# Reshaping a nanobody's interface with a CdiI immunity protein

The target is a CdiI immunity protein domain-containing protein from Alphaproteobacteria, and the binder is a nanobody. Every structure and outcome here is computed rather than measured.

Target sequence: MGKVGRLIEIVERLSEFDEYDTIYASEPWTEDPDAMVATGLDTGRSPPEAVEAGLEYFLEIHISREVIEGWLASIEEKPSLSAVCQRLIQYAVNDA

Starting nanobody: QVQLVESGGGVVQPGRSLRLSCAASGFRLRGRNMGWYRQAPGKQRELVASIYDPRDTITYADSVKGRFTISRDNSKNTMYLQMNSLKPEDTAVYYCAKFRGWGNISNVTYWGQGTQVTVSS

In silico complex, binder last:
Amino acid sequence: MGKVGRLIEIVERLSEFDEYDTIYASEPWTEDPDAMVATGLDTGRSPPEAVEAGLEYFLEIHISREVIEGWLASIEEKPSLSAVCQRLIQYAVNDA
Amino acid sequence: QVQLVESGGGVVQPGRSLRLSCAASGFRLRGRNMGWYRQAPGKQRELVASIYDPRDTITYADSVKGRFTISRDNSKNTMYLQMNSLKPEDTAVYYCAKFRGWGNISNVTYWGQGTQVTVSS
Repeated sequence: MGKVGRLIEIVERLSEFDEYDTIYASEPWTEDPDAMVATGLDTGRSPPEAVEAGLEYFLEIHISREVIEGWLASIEEKPSLSAVCQRLIQYAVNDA
Repeated sequence: QVQLVESGGGVVQPGRSLRLSCAASGFRLRGRNMGWYRQAPGKQRELVASIYDPRDTITYADSVKGRFTISRDNSKNTMYLQMNSLKPEDTAVYYCAKFRGWGNISNVTYWGQGTQVTVSS
């Protein structure tokens, strides 16, 4: 069951979560929003704990990992955690 | 840039079949939430079928269950809508769309331009 924390903390531990879980985050997604990881409903709707915390759908874990892996493969130096978080935020904002 | 391009629309007689294609570019189709929507003359745009994560869950509008099939071919980055046993009521512009979360129309982030399907005798 997810606990509300900071998005950057979730990104730091991204490998620890179930690939089929989803990140939910408070809007606006500009810098370091509140966030949680939780299991989405079979309908695709947000689970009660995310709704109660005022968090919106952000990105699935498997998509987040795919985006980061693809980005890391395209650059020469390891980016900061903040840069990784910003990359995910940019992807989520554009939905691509 | 994200782009969705529908094709396969046309004019057919009732009872016949059509297959719509949606070629996606600018993102990987695999694992993304996608849907087909349609808008009949004088009506609001409505969800016809969706496929979404976590495990490619599929939904259909009641009016098309058993007749329409949504699918995707991730290697071609293309989504399909197989439309069998077409009825005049299926006449509409059909849109491919990418959405966040679940397939409510307010959650759509990118639309295709649409392809006309006309079912008439």

Residues are numbered sequentially along each chain, without an antibody numbering scheme.

All three binding loops meet the target. In CDR1, Arg28 and Arg32 form salt bridges with target Glu66. In CDR2, Tyr52 rests on target Thr43 and Gly44, Asp53 lies against target Glu60 and His62, and Pro54 and Arg55 lean on target Tyr20. In CDR3, Trp102 covers target Gly44 and Arg45, while Lys98, Arg100, Thr109 and Tyr110 gather around target Asp95, with the lysine forming a salt bridge.

Each trial mutates the best design so far, called the reference, and is compared with it. A mutation carries forward only if its variant becomes the reference.

## Trial 1: arginine 32 to phenylalanine

Changing arginine 32 to phenylalanine has a strongly negative predicted effect. The arginine touches target Ile63, pairs with Glu66 and hydrogen-bonds to Tyr91. A phenyl ring can supply neither polar interaction, which may be why the variant has no reliable docking position.

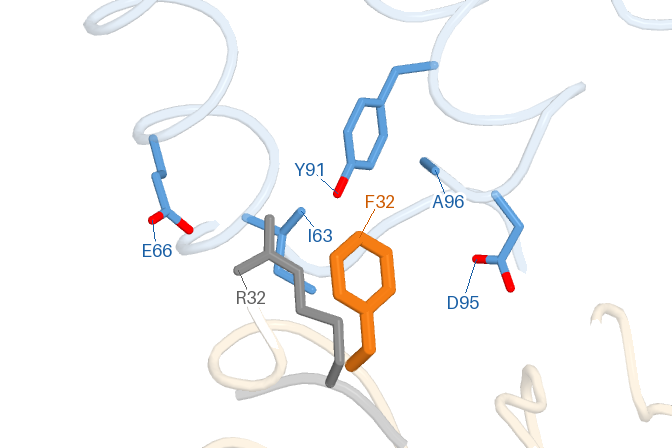
Binder arginine 32 to phenylalanine, overlaid on the reference pose near target Ile63, Glu66 and Tyr91, with the old side chain gray, the new one orange and target residues blue. Only one of the repeated predictions is pictured each time, with dashes for its possible hydrogen bonds; the description keeps to bonds found in a majority of the models.

## Trial 2: tryptophan 102 to glycine, threonine 109 to asparagine

Together, tryptophan 102 to glycine and threonine 109 to asparagine rank far worse, leaving the binder's placement uncertain. Glycine removes the broad ring covering target Gly44 and Arg45, and asparagine may not reproduce threonine's hydrogen bond to target Asp95. Either mutation could be responsible.

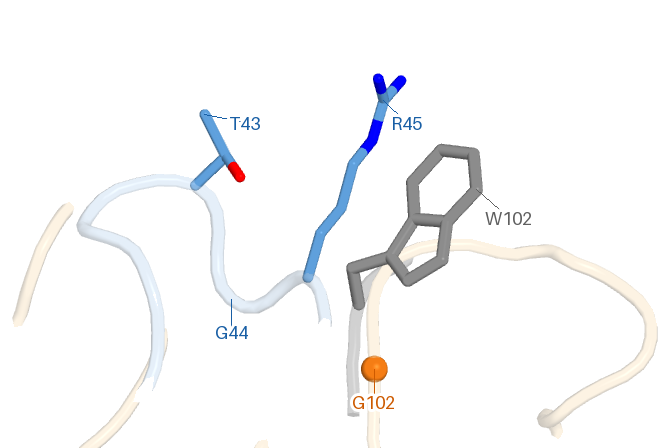
Binder tryptophan 102 to glycine, overlaid on the reference pose beside target Gly44 and Arg45.

## Trial 3: aspartate 53 to glutamine

Aspartate 53 to glutamine is predicted to be tolerated, ranking about level with the reference, which stays. Glutamine still lies against target Glu60 and His62. It removes a negative charge near the glutamate but loses the hydrogen bond to the histidine, and the two effects may cancel.

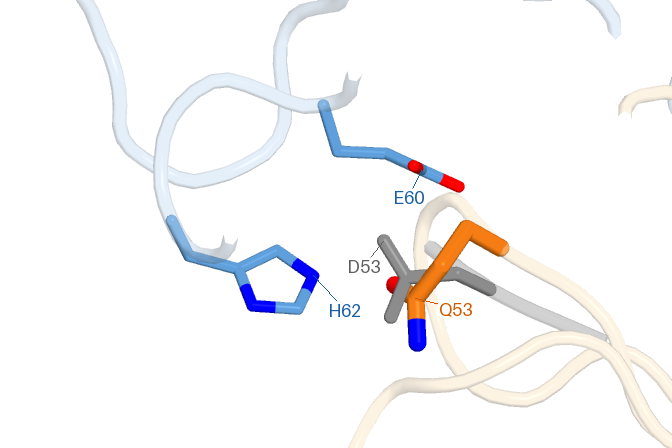
Binder aspartate 53 to glutamine, with target Glu60 and His62.

## Trial 4: arginine 32 to proline, aspartate 53 to threonine

Pairing arginine 32 to proline with aspartate 53 to threonine is heavily disfavored by the calculation, and no dependable complex emerges. Proline gives up the arginine's bonds to target Glu66 and Tyr91, while threonine alters the contact with target Glu60 and His62. Trial 1 makes the arginine's loss the likelier cause, though neither mutation is tested alone.

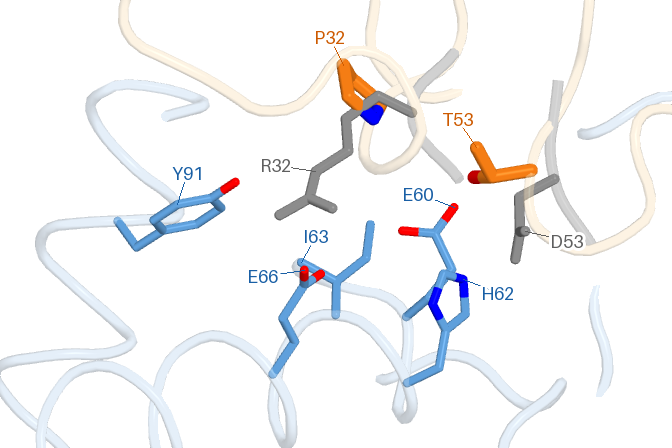
Binder arginine 32 to proline and aspartate 53 to threonine, overlaid on the reference pose near target Glu60, His62, Glu66 and Tyr91.

## Trial 5: tyrosine 52 to arginine, tyrosine 110 to proline

Tyrosine 52 to arginine plus tyrosine 110 to proline is predicted to be very damaging. In the reference, binder Tyr52 rests on target Thr43 and Gly44, while binder Tyr110 touches target Asp95 and hydrogen-bonds to the Asn94 backbone. Proline could distort CDR3, but the variant cannot be placed reliably and the two effects cannot be separated.

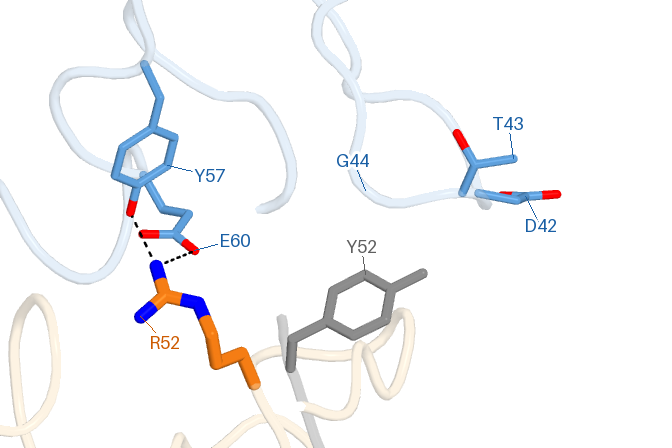
Binder tyrosine 52 to arginine, with target Asp42, Thr43 and Gly44.

## Trial 6: aspartate 53 to phenylalanine

For aspartate 53 to phenylalanine, the predicted effect is roughly neutral, and the reference is unchanged. Like glutamine, the ring sits against target Glu60 and His62 without aspartate's charge or hydrogen bond. This position seems to accept quite different side chains.

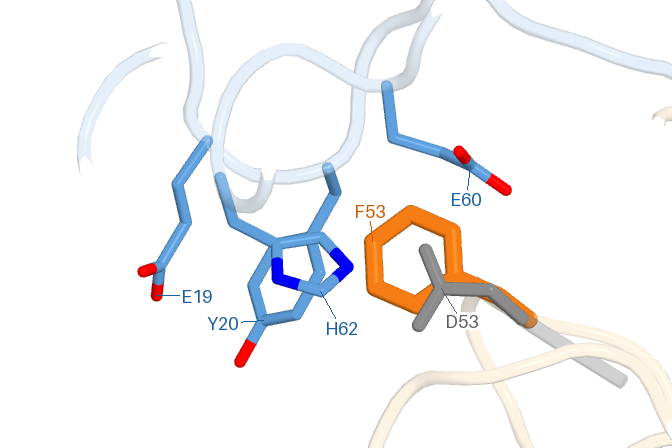
Binder aspartate 53 to phenylalanine, with target Glu19, Tyr20, Glu60 and His62.

## Trial 7: asparagine 33 to proline

With asparagine 33 changed to proline, the design ranks far worse and has no trustworthy pose. The asparagine only grazes target Tyr57 and Glu60, so its contacts do not explain the drop. Proline may instead bend the backbone next to binder Arg32.

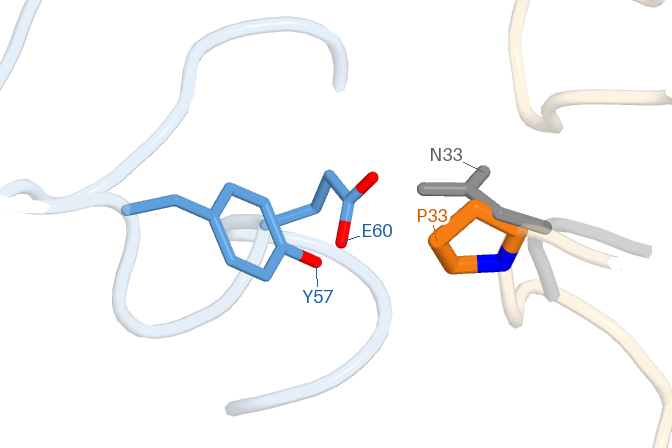
Binder asparagine 33 to proline, with target Tyr57 and Glu60.

## Trial 8: arginine 100 to tyrosine

Arginine 100 to tyrosine is strongly disfavored by the calculation. The arginine lies against target Tyr57 and Asp95 and hydrogen-bonds to the backbone of Ala92 and Val93. Backbone oxygens at a helix's end suit a positive group with several hydrogen-bond donors. Tyrosine is neutral and has just one, which may explain why the docking becomes uncertain.

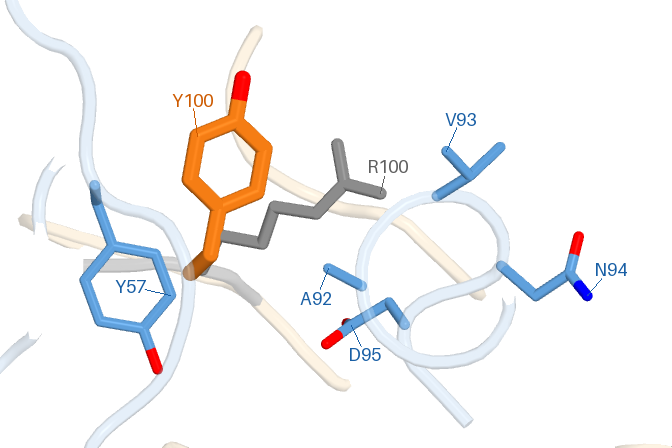
Binder arginine 100 to tyrosine, overlaid on the reference pose near target Tyr57, Ala92, Val93 and Asp95.

## Trial 9: proline 54 to leucine

Changing proline 54 to leucine has a strongly positive predicted effect, and this variant becomes the reference. Proline touches only target Tyr20, whereas leucine also reaches Glu19 and His62. Next door, binder Asp53 loses its contacts with target His62, but also its close approach to the like-charged Glu60. Broader packing and reduced repulsion may both contribute.

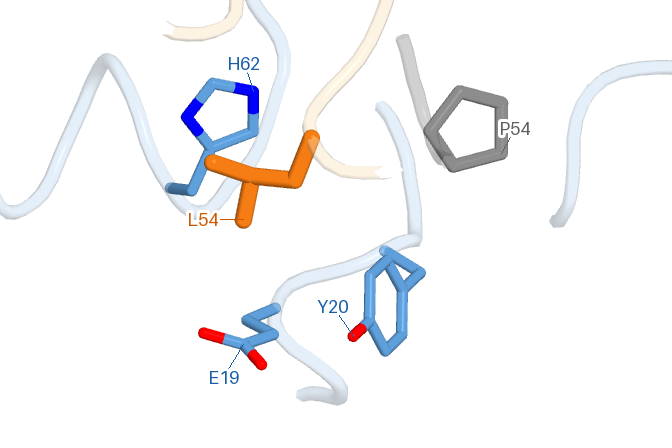
Binder proline 54 to leucine near target Glu19, Tyr20 and His62, with the old binder overlaid on the new pose.

## Trial 10: glycine 31 to tyrosine, tyrosine 110 to asparagine

The variant combining glycine 31 to tyrosine with tyrosine 110 to asparagine ranks far worse and lacks a convincing pose. The glycine only brushes target His62 and Ile63, but a ring there might crowd that helix. The shorter asparagine might also lose touch with target Asn94 and Asp95. Their shares of the loss are unknown.

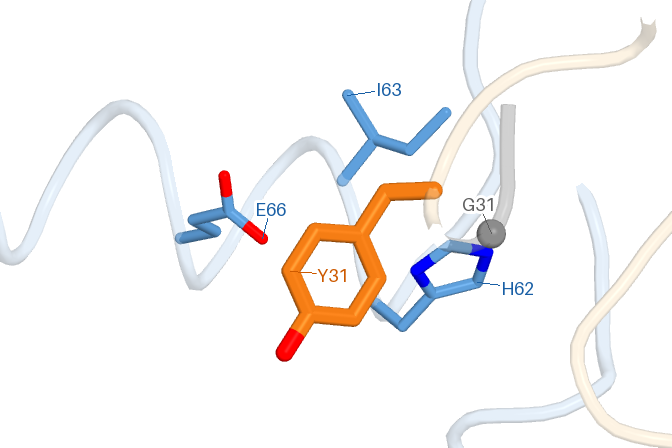
Binder glycine 31 to tyrosine, overlaid on the reference pose beside target His62, Ile63 and Glu66.

## Trial 11: tyrosine 52 to phenylalanine

Tyrosine 52 to phenylalanine is predicted to be advantageous and joins Leu54 in the new reference. In the outgoing reference, the tyrosine hydrogen-bonds to the backbone of target Asp42, Thr43 and Gly44. Phenylalanine drops those bonds and still rests on Thr43 and Gly44, so the contacts alone do not explain the gain.

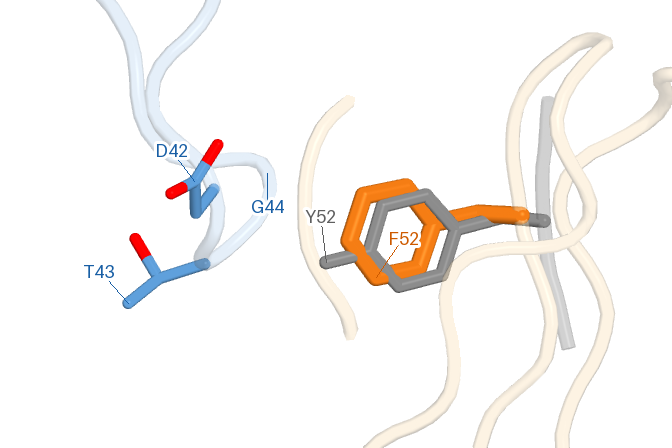
Binder tyrosine 52 to phenylalanine, with target Asp42, Thr43 and Gly44.

## Trial 12: leucine 54 to tyrosine, tryptophan 102 to glycine

For leucine 54 to tyrosine with tryptophan 102 to glycine, the predicted effect is sharply negative, with no reliable placement. Tyrosine may be too bulky for leucine's spot among target Glu19, Tyr20 and His62, and glycine removes the ring from target Gly44 and Arg45. Sharing that removal with trial 2 suggests the tryptophan matters, though neither trial isolates it.

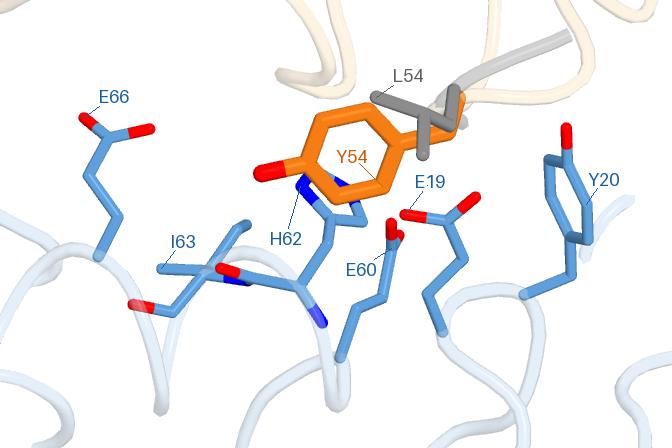
Binder leucine 54 to tyrosine, overlaid on the reference pose near target Glu19, Tyr20 and His62.

## Trial 13: arginine 55 to tyrosine

Mutating arginine 55 to tyrosine is predicted to be severely damaging, and the pose becomes doubtful. The arginine leans on target Tyr20. A positive side chain can be attracted to an aromatic face, and target Asp18 and Glu19 lie just along the chain, so the lost charge is a plausible cause.

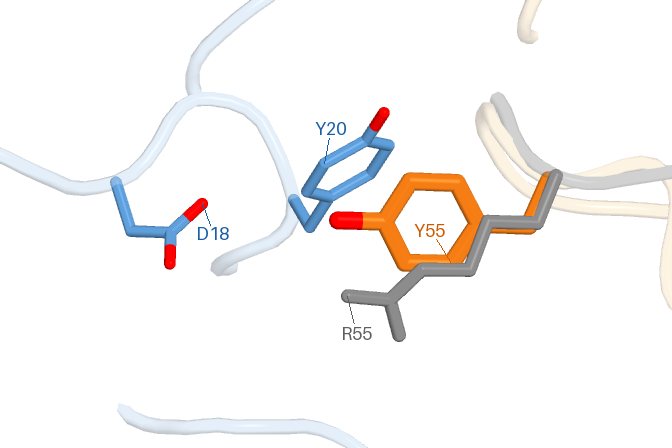
Binder arginine 55 to tyrosine, overlaid on the reference pose beside target Asp18 and Tyr20.

## Trial 14: arginine 100 to tyrosine

Arginine 100 to tyrosine, now in a binder carrying Phe52 and Leu54, ranks far worse and again gives no dependable complex. The CDR2 changes apparently cannot make up for losing the arginine's contacts with target Tyr57, Ala92, Val93 and Asp95.

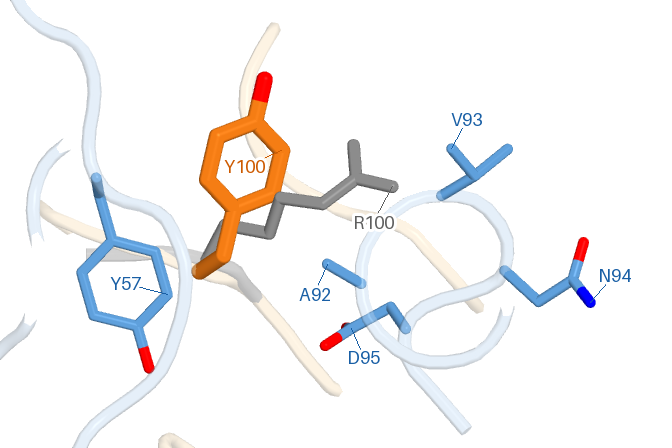
Binder arginine 100 to tyrosine, overlaid on the current reference pose near target Tyr57, Ala92, Val93 and Asp95.

## Trial 15: threonine 109 to tyrosine

Threonine 109 to tyrosine is disfavored by the calculation by a wide margin, leaving the docking unresolved. Threonine sits against target Asp95 and hydrogen-bonds to it. Tyrosine also has a hydroxyl, but holds it much farther from the backbone, probably too far to keep that bond without crowding its neighbors.

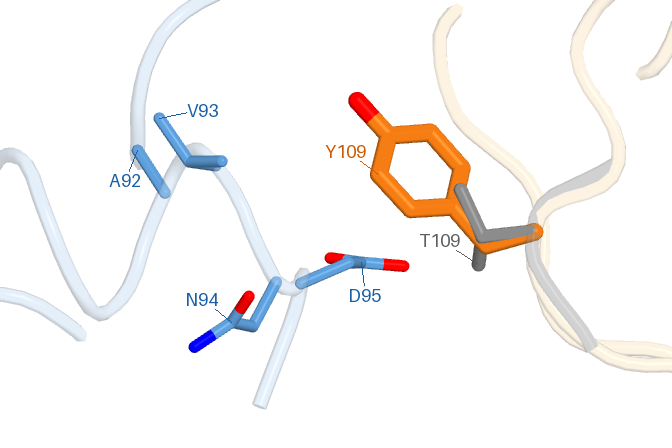
Binder threonine 109 to tyrosine, overlaid on the reference pose beside target Asn94 and Asp95.

## Trial 16: phenylalanine 52 to arginine, aspartate 53 to glycine

Together, phenylalanine 52 to arginine and aspartate 53 to glycine rank better, and both enter the reference. Where phenylalanine rests on target Thr43 and Gly44, arginine touches Thr43 and hydrogen-bonds to the backbone of Asp42 and Thr43. Glycine, like the aspartate it replaces, only skims target Glu60.

The new bonds, the removed negative charge or a more flexible loop could each help. The result also casts suspicion on binder Pro110 in trial 5, although Arg52 has different neighbors there.

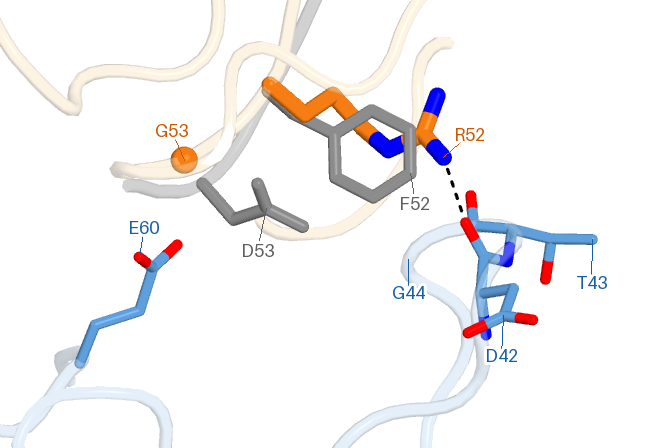
Binder phenylalanine 52 to arginine and aspartate 53 to glycine, with target Asp42, Thr43, Gly44 and Glu60.

## The best-ranked design

The trial 16 variant is the overall best. It ranks far better than the start and has a confidently predicted interface. Its three differences from the start are all in CDR2: tyrosine 52 to arginine, aspartate 53 to glycine and proline 54 to leucine. In its modelled complex, binder Asn33 hydrogen-bonds to target Glu60, and the backbone of binder Gly31 to target His62.

Final sequence: QVQLVESGGGVVQPGRSLRLSCAASGFRLRGRNMGWYRQAPGKQRELVASIRGLRDTITYADSVKGRFTISRDNSKNTMYLQMNSLKPEDTAVYYCAKFRGWGNISNVTYWGQGTQVTVSS

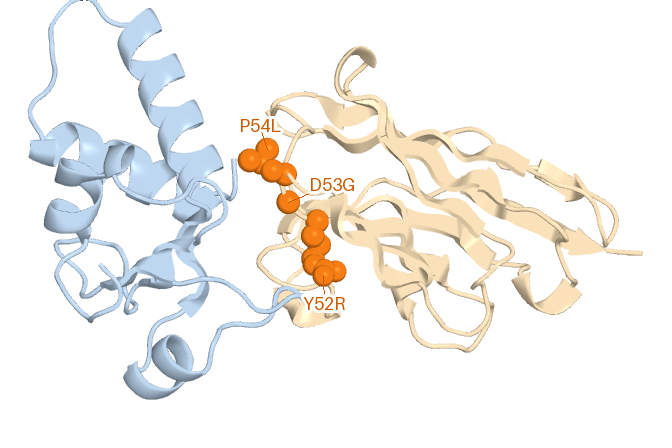
The final complex, with the target pale blue, the binder pale orange and side chains that differ from the start as orange spheres.

## What this target wants from a binder

The predictions favor positive charges and hydrogen-bond donors against this acidic surface. Binder Arg32 pairs with target Glu66, binder Arg55 rests on target Tyr20, and binder Arg100 meets the helix end beside target Asp95. Around that aspartate, the predictions also favor a compact threonine over tyrosine at binder position 109. The binder's Lys98, Trp102 and Tyr110 add a salt bridge and aromatic packing, though none is tested alone.

In CDR2, the calculation strongly prefers leucine to proline at position 54, where it spans target Glu19, Tyr20 and His62. Binder position 53 is permissive. At position 52, phenylalanine ranks above tyrosine, and arginine ranks higher still when paired with Gly53.

The predictions argue against aromatic replacements for binder Arg32, Arg55, Arg100 and Thr109, and against proline at position 33. Proline at 32 or 110, asparagine at 109 or 110, tyrosine at 31 or 54 and glycine at 102 also warrant caution, though that evidence comes only from paired mutations.